# Side-chain substitutions in a minibinder against ribosomal protein uL23

The target was large ribosomal subunit protein uL23 from the Patescibacteria group.

Target sequence: MKSPSHILLSPRITEKGAYLSEHGAYVFNVSSQANKMEIAQAVKAIYKVVPRKVTVARVPGKNRMTRGTNRTGKSAGGKKAYVYLKAGEKIELI

Starting binder: SEEDEEQLREDKEDLRDLREMLAEWEDILANEPLSDEMRRNVIDFIAVLREDIANLEILIAAAENQ

All structures, and all judgments of whether binding rose, fell or held steady, were computed rather than measured.

## Round 1: Ala11, Leu32 and Ile45

Alanine in place of Asp11, leucine in place of Glu32 and isoleucine in place of Phe45 produced far looser predicted binding than the starting binder, the first incumbent. The variant could not be placed reliably on the target. Asp11 had formed a salt bridge with target Arg58, Glu32 had hydrogen-bonded to target Tyr19 and His23, and Phe45 had rested against target Leu20 and Tyr82. Any of these could have mattered.

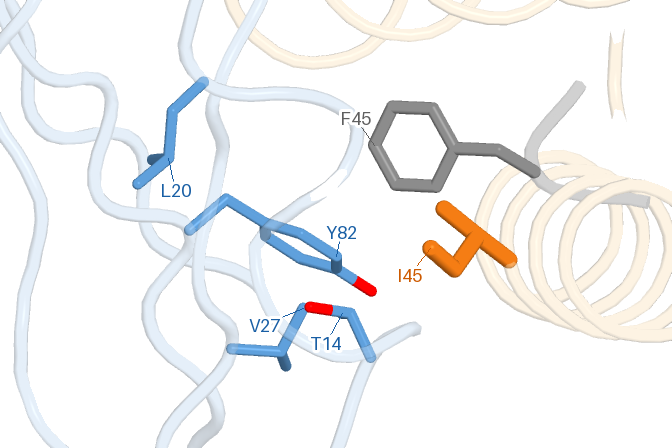
Isoleucine (new, orange) in place of binder Phe45 (old, gray), with target Leu20, Val27 and Tyr82 in blue. Only one of the repeated predictions is pictured each time, with dashes for its possible hydrogen bonds; a bond that most other predictions lack is treated as absent in the text.

## Round 2: Tyr18, Leu25 and Trp44

The binder received tyrosine in place of Leu18, leucine in place of Trp25 and tryptophan in place of Asp44. Severe impairment of binding was predicted, with no dependable pose. Leu18 had touched target Thr55, Ala57 and Tyr82, while Trp25 had covered target Tyr19, Leu20 and His23 and hydrogen-bonded to Tyr84. Asp44 had only grazed target Lys16. Disturbing two packed positions plausibly explained the loss.

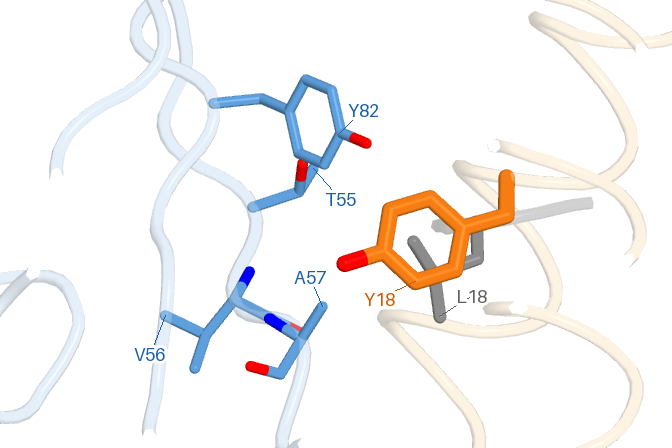
Tyrosine in place of binder Leu18, with target Thr55, Val56, Ala57 and Tyr82.

## Round 3: Val20

The predicted effect of valine in place of binder Glu20 was neutral, and the incumbent stayed. A salt bridge with target Lys53 gave way to a glancing contact, suggesting that this charge pair contributed little.

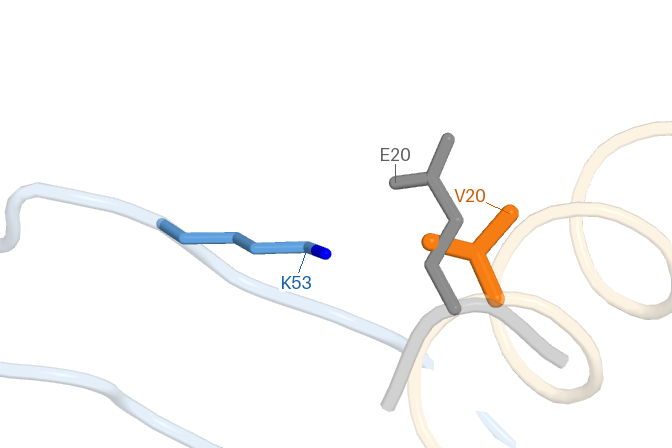
Valine in place of binder Glu20, with target Lys53.

## Round 4: Met28

Methionine in place of binder Ile28 tied with the incumbent in predicted binding and was not kept. The side chain's contact moved from target Tyr19 to His23, apparently an even exchange of one ring for another.

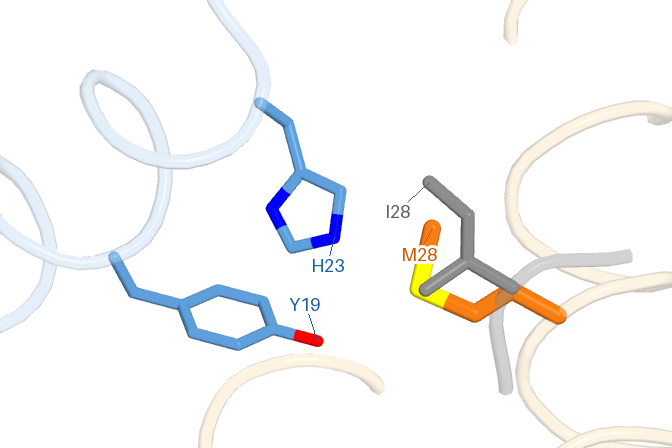
Methionine in place of binder Ile28, with target Tyr19 and His23.

## Round 5: Lys11

Lysine in place of binder Asp11 produced looser predicted binding than the incumbent. No trustworthy pose emerged, but a positive charge now replaced the salt-bridge partner of target Arg58. Since the alanine variant had also fared poorly, losing the carboxylate was a likely cause.

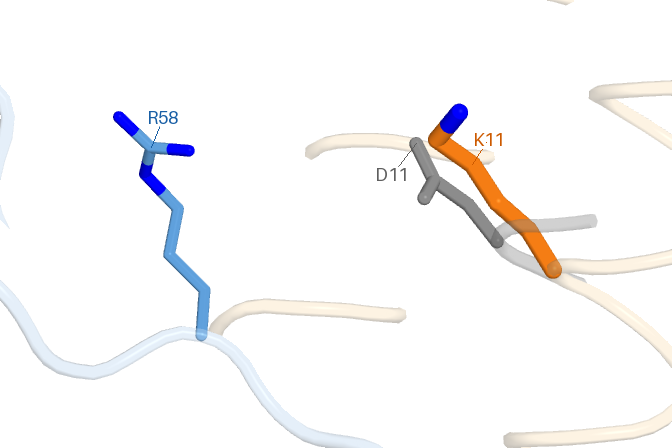
Lysine in place of binder Asp11, with target Arg58.

## Round 6: Asp41 and Ile52

The binder was changed by aspartate in place of Asn41 and isoleucine in place of Asp52. Modelled binding was impaired, and the pose was uncertain. Asn41 had lain against target Lys16. Asp52 had touched target Ala57, paired with Lys80 and hydrogen-bonded to Tyr82. Isoleucine could supply neither polar bond, although this round could not separate the two substitutions.

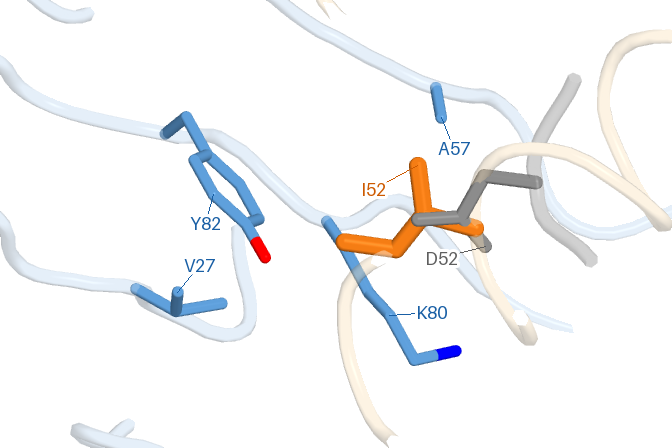
Isoleucine in place of binder Asp52, with target Val27, Ala57, Lys80 and Tyr82.

## Round 7: Gln38 and Asp41

The predicted effect of glutamine in place of binder Met38, together with aspartate in place of Asn41, was an improvement, and this variant became the incumbent. Both positions kept their partners, target Tyr19 and Lys16 respectively, while binder Met21 gained contact with target Thr55. A negative charge near Lys16 may have helped, though no salt bridge appeared. The tolerance of Asp41 here pointed to Ile52 as the previous round's liability.

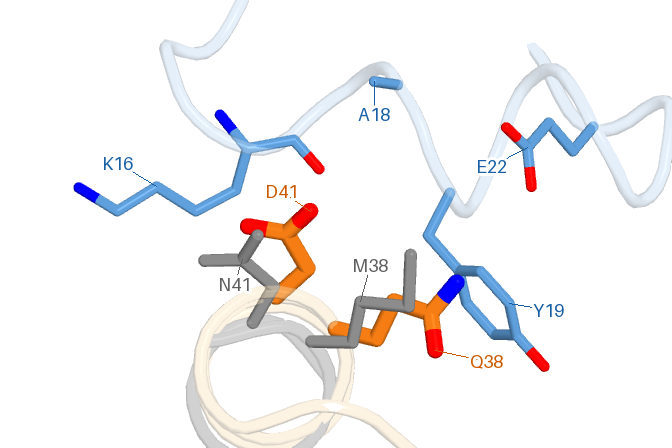
Glutamine in place of binder Met38 and aspartate in place of Asn41, with target Lys16, Ala18, Tyr19 and Glu22.

## Round 8: Met48

With methionine in place of binder Val48, the predicted advantage went to the variant, which became the incumbent. Valine had scarcely reached target Lys80 and Tyr82. The longer, flexible methionine settled against target Val27 and Tyr82, probably filling vacant hydrophobic space. On the first helix, binder Asp14 gained a hydrogen bond to the backbone of target Val56, and binder Asp17 switched its salt bridge from target Lys36 to Lys53.

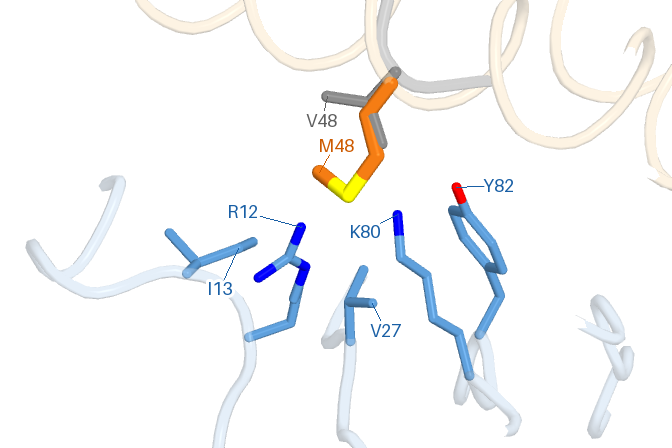
Methionine in place of binder Val48, with target Val27, Lys80 and Tyr82.

## Round 9: Val45

Valine in place of binder Phe45 produced looser predicted binding than the incumbent. It still touched target Leu20 but no longer reached Tyr82. Binder Trp25 also lost its hydrogen bond to target Tyr84, and binder Met48 lost contact with target Val27. A small side chain apparently left this patch underfilled.

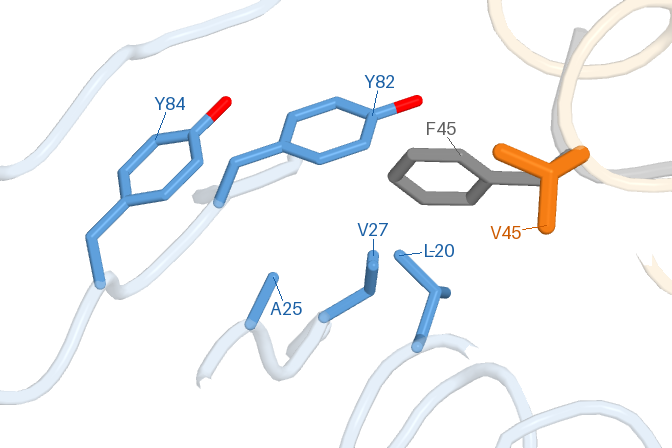
Valine in place of binder Phe45, with target Leu20, Val27, Tyr82 and Tyr84.

## Round 10: Ala55

The binder was given alanine in place of Asn55, and the computed consequence was impaired binding. Both residues touched target Pro60, so the local contacts offered no explanation. Farther away, binder Asp14 lost its bond to the target backbone, and binder Asp17 returned from target Lys53 to Lys36.

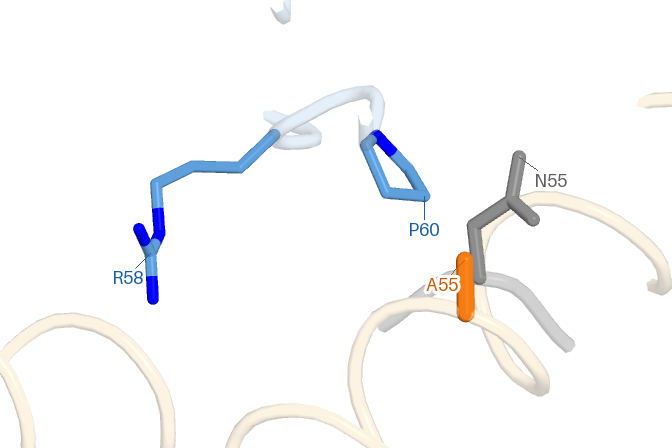
Alanine in place of binder Asn55, with target Arg58 and Pro60.

## Round 11: Phe52

The effect of phenylalanine in place of binder Asp52 was a large reduction in predicted binding. The ring lay against target Val27, Ala57 and Lys80, but the salt bridge to Lys80 and the hydrogen bond to Tyr82 vanished. Binder Asp14 and Trp25 lost hydrogen bonds too. As with isoleucine, hydrophobic bulk seemed a poor substitute for a carboxylate here.

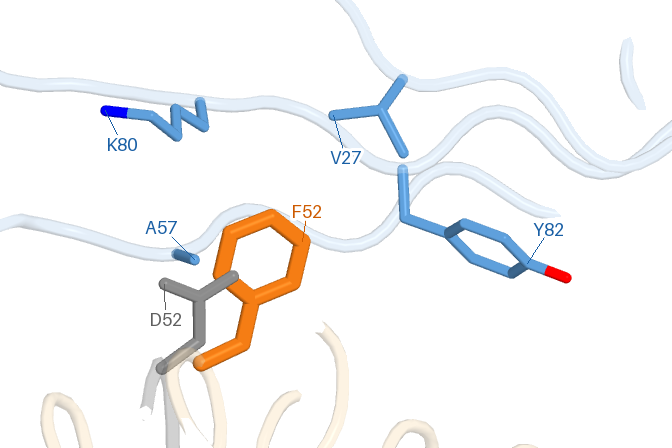
Phenylalanine in place of binder Asp52, with target Val27, Ala57, Lys80 and Tyr82.

## Round 12: Asn14, Gln21 and Trp45

A binder with asparagine in place of Asp14, glutamine in place of Met21 and tryptophan in place of Phe45 held the predicted advantage and became the incumbent. Asn14 exchanged a salt bridge with target Lys36 for a hydrogen bond and retained the backbone bond to Val56. Where methionine had only packed, Gln21 hydrogen-bonded to target Thr55 and Tyr84.

Trp45 kept the contacts with target Leu20 and Tyr82, extended across Ala25, Tyr26, Val27 and Tyr84, and hydrogen-bonded to the last. A broad indole with a hydrogen-bond donor plausibly suited this patch, but no substitution could be credited alone.

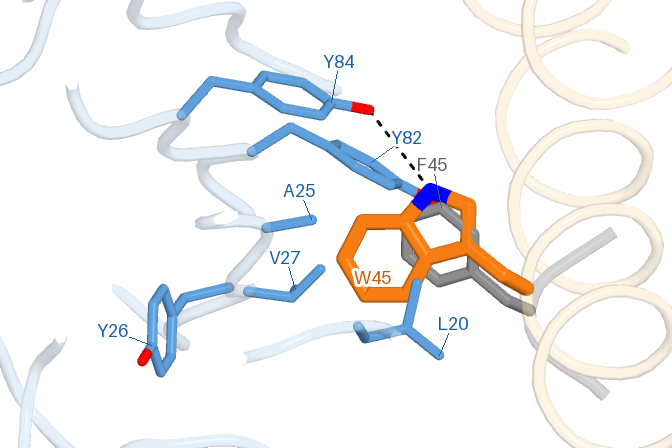
Tryptophan in place of binder Phe45, with target Leu20, Ala25, Tyr26, Val27, Tyr82 and Tyr84.

## Round 13: Asn25

Asparagine in place of binder Trp25 produced far looser predicted binding than the incumbent, and no convincing pose. Tryptophan had spanned target Tyr19, Leu20, His23, Ala25 and Tyr84, hydrogen-bonding to Tyr84. Asparagine, like leucine earlier, was probably too small to cover this surface.

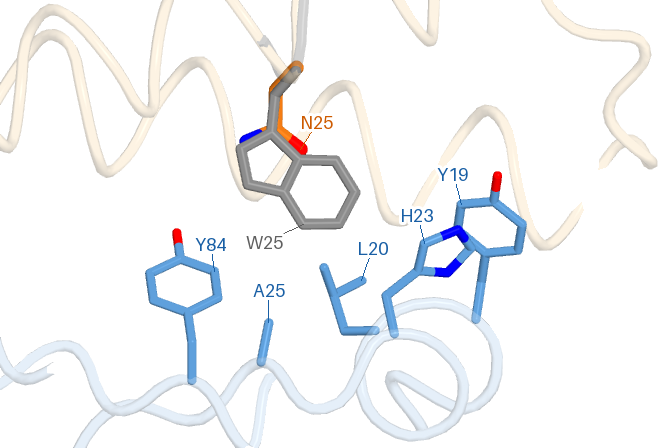
Asparagine in place of binder Trp25, laid onto the earlier design's pose, with target Tyr19, Leu20, His23, Ala25 and Tyr84.

## Round 14: Met28 and Glu56

The binder took methionine in place of Ile28 and glutamate in place of Leu56. Impaired binding was predicted. Met28 added target His23 to the existing Tyr19 contact, and Glu56 hydrogen-bonded to the backbone of target Arg58, a residue leucine had only brushed. However, binder Asn14 lost target Lys36 and Thr55, and binder Trp25 lost target Tyr19. Met28 alone had been neutral in an earlier background, making Glu56 the likelier cause.

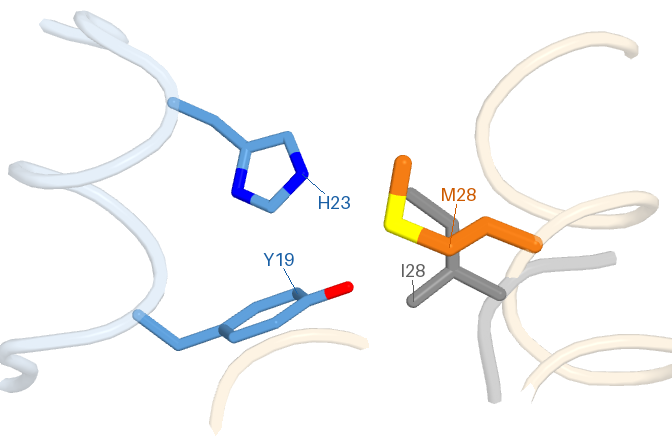
Methionine in place of binder Ile28, with target Tyr19 and His23.

## Round 15: Ser14 and Tyr18

The predicted effect of serine in place of binder Asn14 and tyrosine in place of Leu18 was a large reduction in binding. Serine kept only the backbone bond to target Val56, giving up Lys36 and Thr55. Tyrosine retained leucine's partners and added packing and a backbone hydrogen bond at target Ala57, yet binder Asp17 lost its salt bridge with target Lys53. Both variants bearing Tyr18 fared very poorly, hinting at excess bulk, though it was never tested alone.

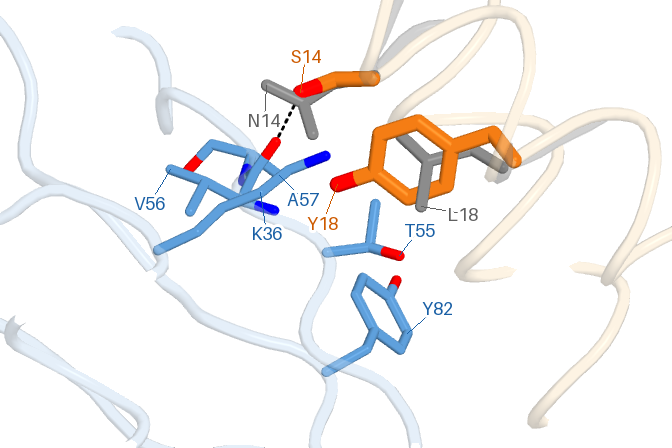
Serine in place of binder Asn14 and tyrosine in place of Leu18, with target Lys36, Thr55, Val56, Ala57 and Tyr82.

## Round 16: Trp17, Phe38 and Tyr45

Against a binder with tryptophan in place of Asp17, phenylalanine in place of Gln38 and tyrosine in place of Trp45, the predicted advantage went to the incumbent. Trp17 reached target Tyr84 but forfeited salt bridges with Lys36 and Lys53. Phe38 shifted from target Tyr19 to Leu20. Tyr45 hydrogen-bonded to the backbone of target Ala25 but lost Tyr26, Val27 and Tyr84. Binder Gln21 and Trp25 each lost a hydrogen bond as well, so the cost may have been shared.

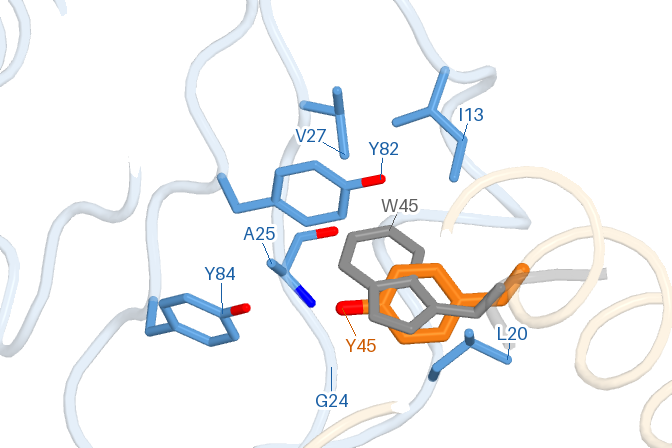
Tyrosine in place of binder Trp45, with target Leu20, Gly24, Ala25, Val27, Tyr82 and Tyr84.

## Round 17: Met38

Methionine in place of binder Gln38 produced predicted binding equivalent to that of the incumbent, which was retained. Either side chain rested on target Tyr19. This reversion suggested that Asp41 had supplied the gain in round 7, although the background had since changed.

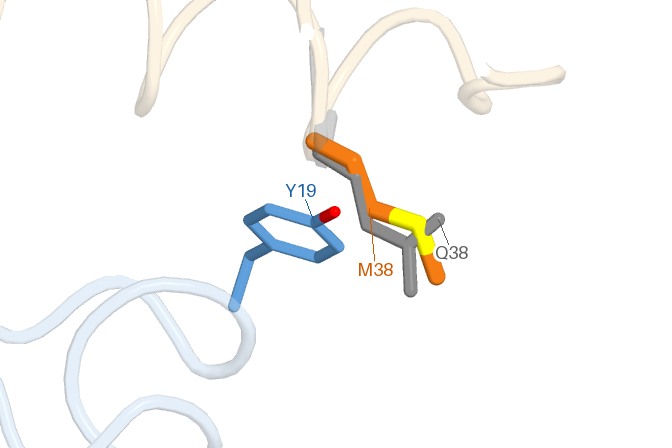
Methionine in place of binder Gln38, with target Tyr19.

## The final design and the target's preferences

The best design came from round 12 and carried Asn14, Gln21, Gln38, Asp41, Trp45 and Met48. It had a confidently modelled interface and far better predicted binding than the start.

Final binder: SEEDEEQLREDKENLRDLREQLAEWEDILANEPLSDEQRRDVIDWIAMLREDIANLEILIAAAENQ

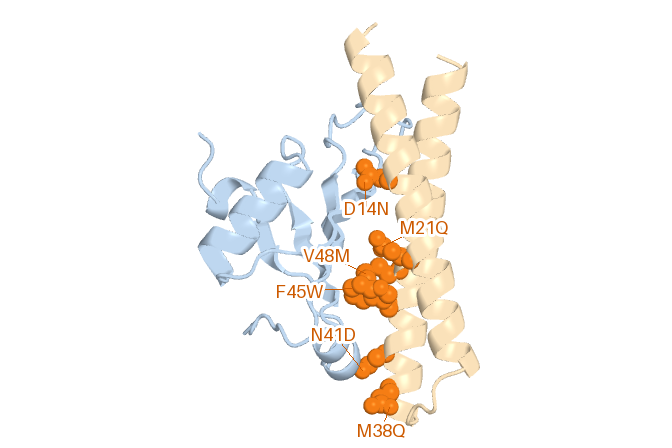
The final complex, with the target in pale blue, the binder in pale orange and the side chains changed from the start as orange spheres.

The predictions favored large hydrophobic side chains over the target patch formed by Tyr19, Leu20, Val27, Tyr82 and Tyr84: tryptophan at binder position 25, methionine at 48 and, as part of a combined change, tryptophan at 45. Around this core, they favored binder Asp11 opposite target Arg58, and binder Asp52 opposite target Lys80 and Tyr82. With less certain individual credit, they also favored acidic Asp17 and Asp41, modestly sized Leu18, and the hydrogen-bonding amides Asn14 and Gln21 in the binder.

Binder positions 20, 28 and 38 each tolerated an alternative. The predictions argued against shrinking positions 25, 45 or 55, reversing the charge at 11, and trading the polar bonds at 52 for hydrophobic bulk.